Q: What surface of the target does this nanobody cover? The target is a pyridoxamine 5'-phosphate oxidase N-terminal domain-containing protein.

Target sequence: MPITNSDFGQALDRIGQGKHVSLTTFRKSGRPVSTPVGSLVHDGTLYALTAPDTGKVKRIRNNPQITIAPCAMNGTVPPGAPTATGTARLLDETSTAQVQDLMERRFCMYRLVRLVDRVLHRERPLIAIAITG

Starting nanobody: QVQLVETGGGLVQPGGSLRLSCTASGFTFSDYRMHWVRQAPGKGLEWLSSINKSGTTTSYADSVKGRFTISRDNAKNTLYLQMNSLQPDDTAVYFCARDNYREPFLYFDYWGQGTQVTVSS

Structure prediction before any mutation:
Amino acid sequence: MPITNSDFGQALDRIGQGKHVSLTTFRKSGRPVSTPVGSLVHDGTLYALTAPDTGKVKRIRNNPQITIAPCAMNGTVPPGAPTATGTARLLDETSTAQVQDLMERRFCMYRLVRLVDRVLHRERPLIAIAITG
Amino acid sequence: QVQLVETGGGLVQPGGSLRLSCTASGFTFSDYRMHWVRQAPGKGLEWLSSINKSGTTTSYADSVKGRFTISRDNAKNTLYLQMNSLQPDDTAVYFCARDNYREPFLYFDYWGQGTQVTVSS
Repeated sequence: MPITNSDFGQALDRIGQGKHVSLTTFRKSGRPVSTPVGSLVHDGTLYALTAPDTGKVKRIRNNPQITIAPCAMNGTVPPGAPTATGTARLLDETSTAQVQDLMERRFCMYRLVRLVDRVLHRERPLIAIAITG
Repeated sequence: QVQLVETGGGLVQPGGSLRLSCTASGFTFSDYRMHWVRQAPGKGLEWLSSINKSGTTTSYADSVKGRFTISRDNAKNTLYLQMNSLQPDDTAVYFCARDNYREPFLYFDYWGQGTQVTVSS
């Protein structure tokens, strides 16, 4: 049962103000796994970037339903924090590059990360996750 | 809780030397590449140096190459920056940073207080 865009968008006003969310994904058994991710809200969609070989990506491929809550960088969720349920989509390479460009424009720290990768001649495969209601 | 604490800054005359330390806690230090960055007054962040997990491979920005030496002691969870031939343009707050290959946003947002280095005659 999808949440309407306006309901999810209002939830994002409270959840997406910080730089990080706790992203809960689910194993095939239904067991939840929560991990912190860096995030950016753009046009009612929450975007995250992560390595494609992580467990959260595998879990999203199996079950795209997720929950999000605001968190600290270490993953700590404040008591009583708002939560939202949504659907996660793994984006293709072209769309992932667009998300990377958004993140680079919005966050000076991400610009530094990209500079360092270039200096070190380091490939950093990433996949973008788009989360909607 | 992941923590990085920088110490060893201070006031030094041009041509002087300082050694910075960064003590890590809350994670397995020896599993991570580490970096030094700085921020001069009114300027953006400048990457200075990087060291791999074992301490065997180092890289430097051109602005500090030959003058600064990065090292680490994994038994003490400590990262070091030896700074020689300091000049007024080196005046900045110095930060250490943990690399995160899979989750780039989790650790480059890590802002310890930093340690102030001031080079002035």

A: It covers a hydrophobic helical face, the neighbouring strands, and loops bearing charged residues. The framework lies against the helix, while CDR3 reaches across to the strands and loops. All structures and binding outcomes here are computed, not measured. Numbering is sequential along each chain, with no antibody scheme.

Q: Call the best design so far the parent sequence. Is the binder worse after Y to G at position 107, in CDR3?

A: No, it is predicted to bind about the same, so the parent sequence stays. The tyrosine only grazes target M73, and glycine only grazes target M109 and V113, which suggests the ring contributes little here.

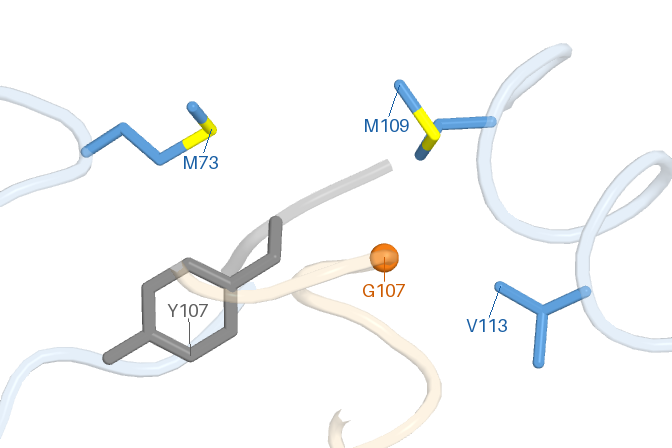
Y to G at position 107, with the old side chain gray, the new residue orange, and target M73, M109 and V113 blue. The close-ups each come from a single predicted structure, whose polar contacts are dashed; the text follows the consensus of the predictions, so the two can differ.

Q: What would you anticipate from D to E at position 109, in CDR3?

A: A predicted improvement, which is carried forward. Aspartate forms a salt bridge with target K19, whereas the longer glutamate rests against target M73. Binder R102, Y107 and F108 also gain contacts, so the benefit may be spread along the loop.

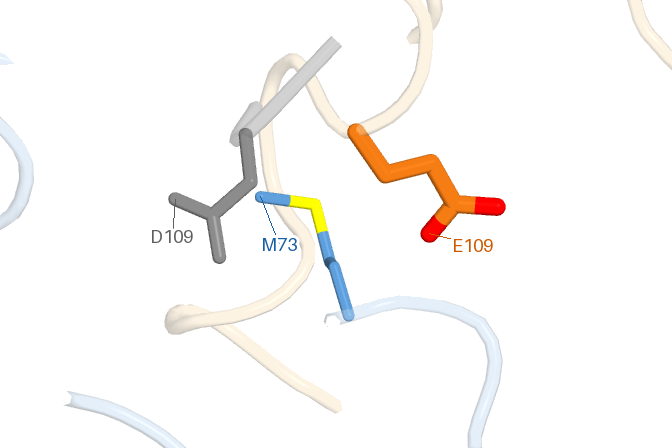
D to E at position 109 beside target M73, with the old binder laid onto the new pose.

Q: What is your verdict on R to M at position 33, in CDR1?

A: Neutral; modelled binding is flat, and arginine stays. Both side chains lie against target L120. Methionine removes a positive charge near target R122, to no evident advantage.

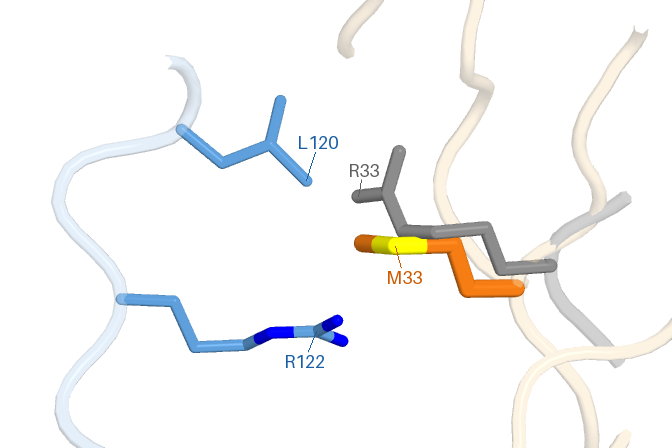
R to M at position 33, with target L120 and R122.

Q: Is binding worse after two CDR3 substitutions together, F to V at position 105 and Y to G at position 107?

A: No, predicted binding is better, and both join the parent sequence. Valine keeps phenylalanine's hydrophobic contacts with target L49, M103, F107 and Y110, while losing target G38 and a backbone hydrogen bond to target H20. Glycine gives up the tyrosine's current contact with target V113 and its hydrogen bond to target R122. Smaller residues may let the loop settle better, but this step cannot divide the credit.

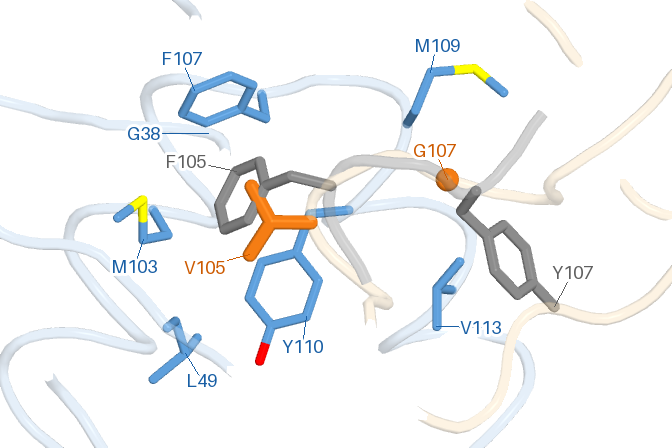
F to V at position 105 and Y to G at position 107, with target L49, M103, F107, Y110 and V113.

Q: What do you expect from Y to Q at position 101, in CDR3?

A: A decline in predicted binding, so tyrosine stays. Glutamine retains the backbone hydrogen bond to target R124. It loses the ring's packing against target R122 and R124 and the hydrogen bond to the backbone of target E123, with nothing in exchange.

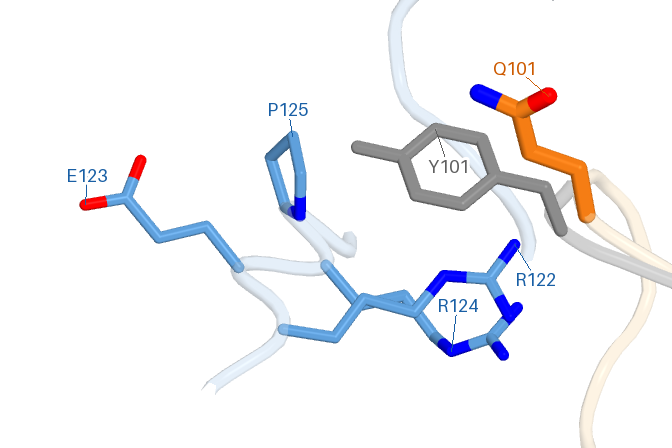
Y to Q at position 101, with target R122, E123, R124 and P125.

Q: How would you judge D to E at position 99 with R to L at position 102, both in CDR3?

A: Unfavourable; computed binding goes down, and neither is kept. Glutamate preserves the salt bridge to target R122. Leucine keeps the backbone hydrogen bond to target A51 but cannot replace arginine's salt bridge to target D53. That loss is a plausible cause, though neither substitution is tested alone.

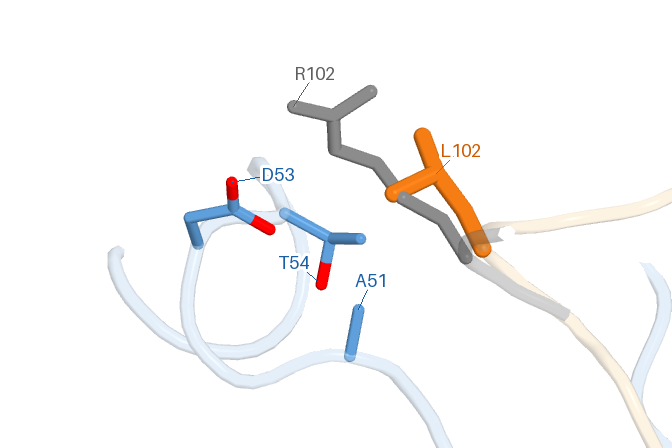
R to L at position 102, with target A51, D53 and T54.

Q: Is the binder worse after Y to V at position 101 and E to W at position 103, in the same loop?

A: Yes, it is predicted to bind far worse, and both are dropped. Valine finds no lasting contact. Tryptophan lies against target Y110, R124 and L126, but glutamate's hydrogen bond to target T50 and salt bridge to target K56 are gone. The pose shifts, and binder N100 and R102 lose their backbone hydrogen bonds. Either substitution could be responsible.

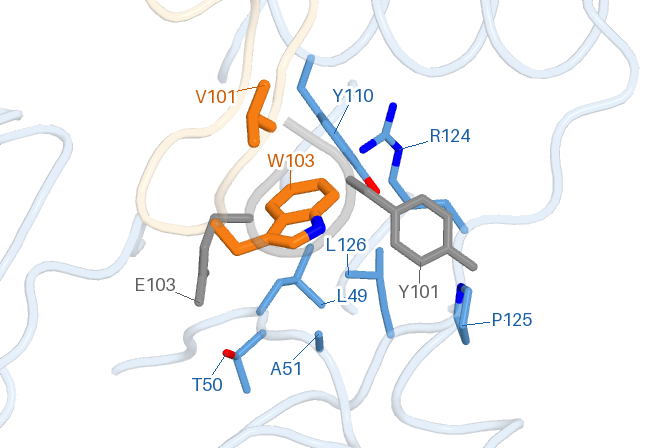
Y to V at position 101 and E to W at position 103, with target T50, Y110, R124 and L126.

Q: What would you anticipate from D to L at position 99?

A: A large predicted decline, so aspartate stays. Leucine touches target V113 but forfeits the salt bridge to target R122, and binder N100 and Y101 lose contacts with the same target loop. The acid probably helps anchor this stretch of CDR3.

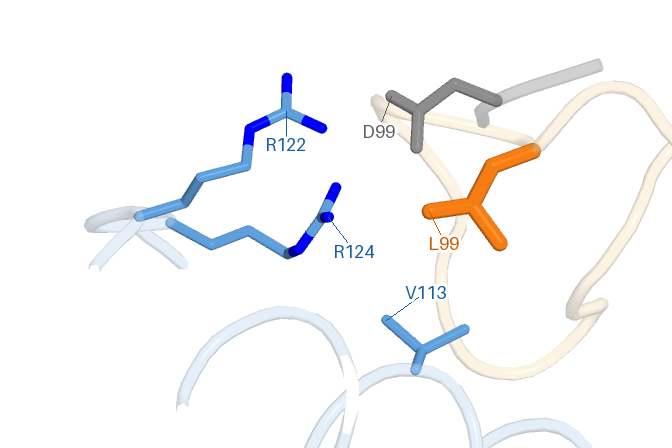
D to L at position 99, with target V113, R122 and R124.

Q: And your verdict on S to R at position 50, in CDR2?

A: Strongly unfavourable; modelled binding falls sharply, and serine stays. Both residues touch target L120, but arginine brings a positive charge close to target R122, and binder R33 loses its own contact with that leucine. Repulsion and crowding are likely explanations.

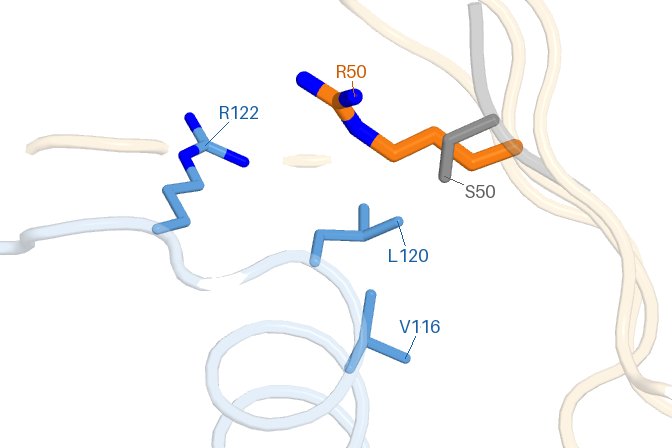
S to R at position 50, with target V116, L120 and R122.

Q: Is binding worse after Y to D at position 101?

A: No, it is predicted to be better, and aspartate enters the parent sequence. The backbone hydrogen bond to target R124 survives, and a salt bridge to target R122 replaces the ring's contacts. Since neutral glutamine fares worse than tyrosine, the negative charge probably supplies the gain.

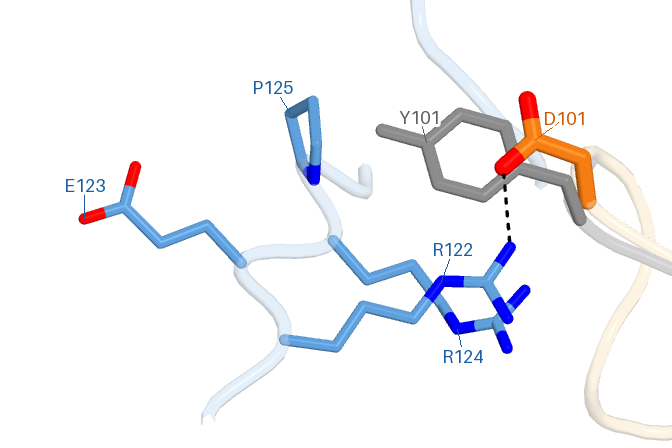
Y to D at position 101, with target R122, E123, R124 and P125.

Q: What do you expect from P to V at position 104, in CDR3?

A: A steep decline in computed binding, so proline stays. Proline nestles against target Y110, R124 and L126, while valine reaches only the last. Binder D101 also loses its salt bridge and backbone hydrogen bond, suggesting that the rigid ring holds the loop in shape.

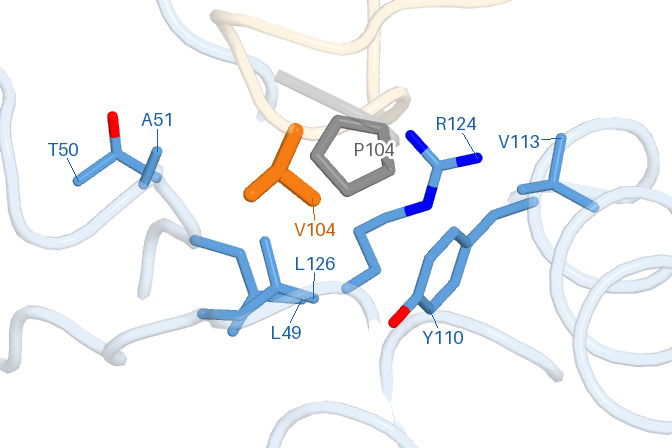
P to V at position 104, with target Y110, R124 and L126 among the surrounding residues.

Q: How would you judge V to Q at position 105?

A: Unfavourable; predicted binding drops a long way, and valine stays. Glutamine keeps valine's contacts and adds hydrogen bonds to the backbone of target G38 and L49. Those bonds may not repay the cost of burying a polar amide in a hydrophobic pocket.

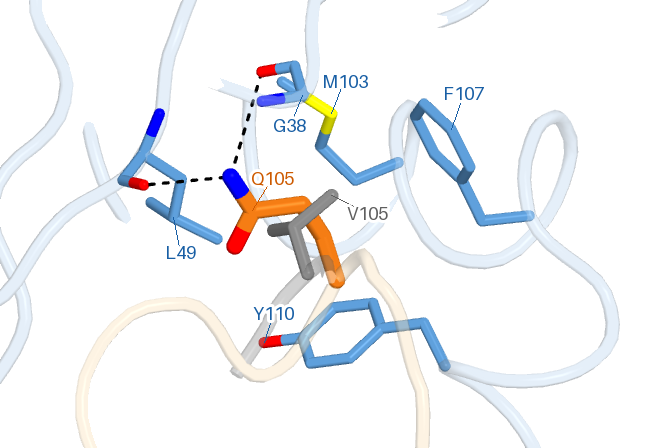
V to Q at position 105, with target G38, L49, M103, F107 and Y110.

Q: Is the current parent sequence a worse binder after R to M at position 33?

A: Yes, this time it is predicted to bind worse, so arginine remains. As before, contact with target L120 persists and the like charge near target R122 disappears. The contacts do not explain the decline.

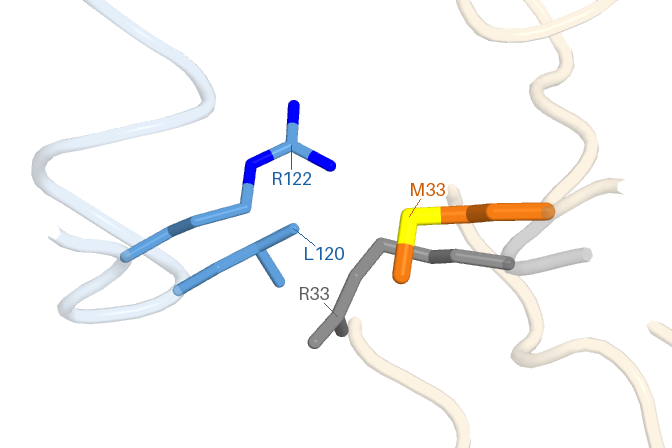
R to M at position 33, with target L120 and R122.

Q: What would you anticipate from V to F at position 105?

A: A large decline in modelled binding, so valine is retained. The restored ring touches target G38 in place of target L49, and binder W111 loses contact with target L112. This step isolates position 105 and suggests that, in this parent sequence, the pocket suits the smaller side chain.

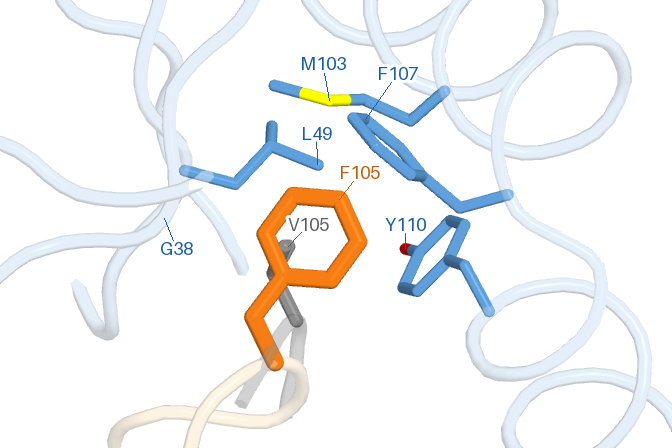
V to F at position 105, with target G38, L49, M103, F107 and Y110.

Q: What is your verdict on P to Y at position 104?

A: Very unfavourable; computed binding falls steeply, and proline stays. Tyrosine leaves proline's partners to lie against target H20 and hydrogen bond with it. The pose shifts, and binder N100 and R102 lose their backbone hydrogen bonds, again pointing to a shaping role for proline.

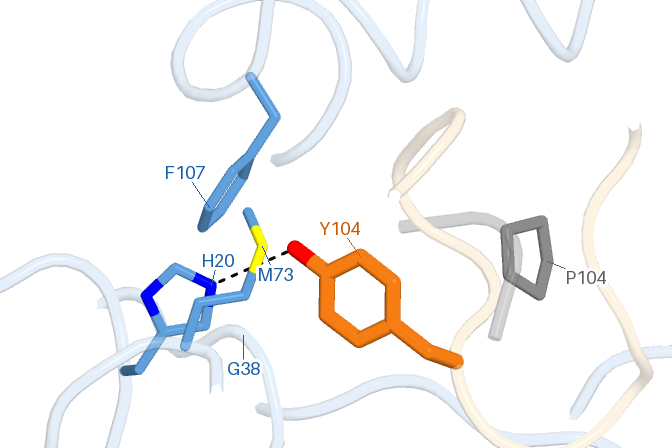
P to Y at position 104, with target H20, G38, M73 and F107 and the old binder laid onto the new pose.

Q: Which design comes out best overall?

A: The one carrying Y to D at position 101, F to V at position 105, Y to G at position 107 and D to E at position 109. It is predicted to bind far better than the start, with a confidently modelled interface.

Final sequence: QVQLVETGGGLVQPGGSLRLSCTASGFTFSDYRMHWVRQAPGKGLEWLSSINKSGTTTSYADSVKGRFTISRDNAKNTLYLQMNSLQPDDTAVYFCARDNDREPVLGFEYWGQGTQVTVSS

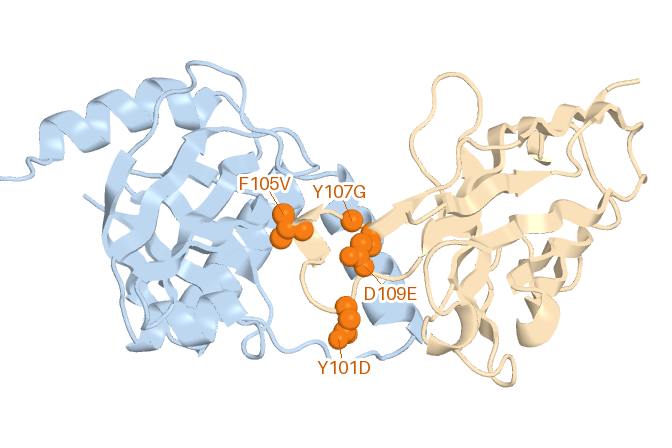
The final complex, with the target pale blue, the binder pale orange, and side chains that differ from the start as orange spheres.

Q: So what does this target want from a binder?

A: The predictions favour a CDR3 that complements the target's charges: acids at binder positions 99 and 101 for target R122, binder R102 for target D53, and binder E103 for target K56. The last two are changed only in paired substitutions, so their importance is less certain. Proline is favoured at position 104, and a compact hydrophobic residue such as valine at 105. Glycine is tolerated at 107, and glutamate is preferred to aspartate at 109, although its contact with target M73 does not persist.

Around this core, binder L45, W47, S50, F108 and W111 cover the hydrophobic helix, and R33 is best retained. The predictions disfavour arginine at position 50, losing the acid at 99, replacing the proline at 104, and a bulky or polar side chain at 105, even when the substitution brings new contacts.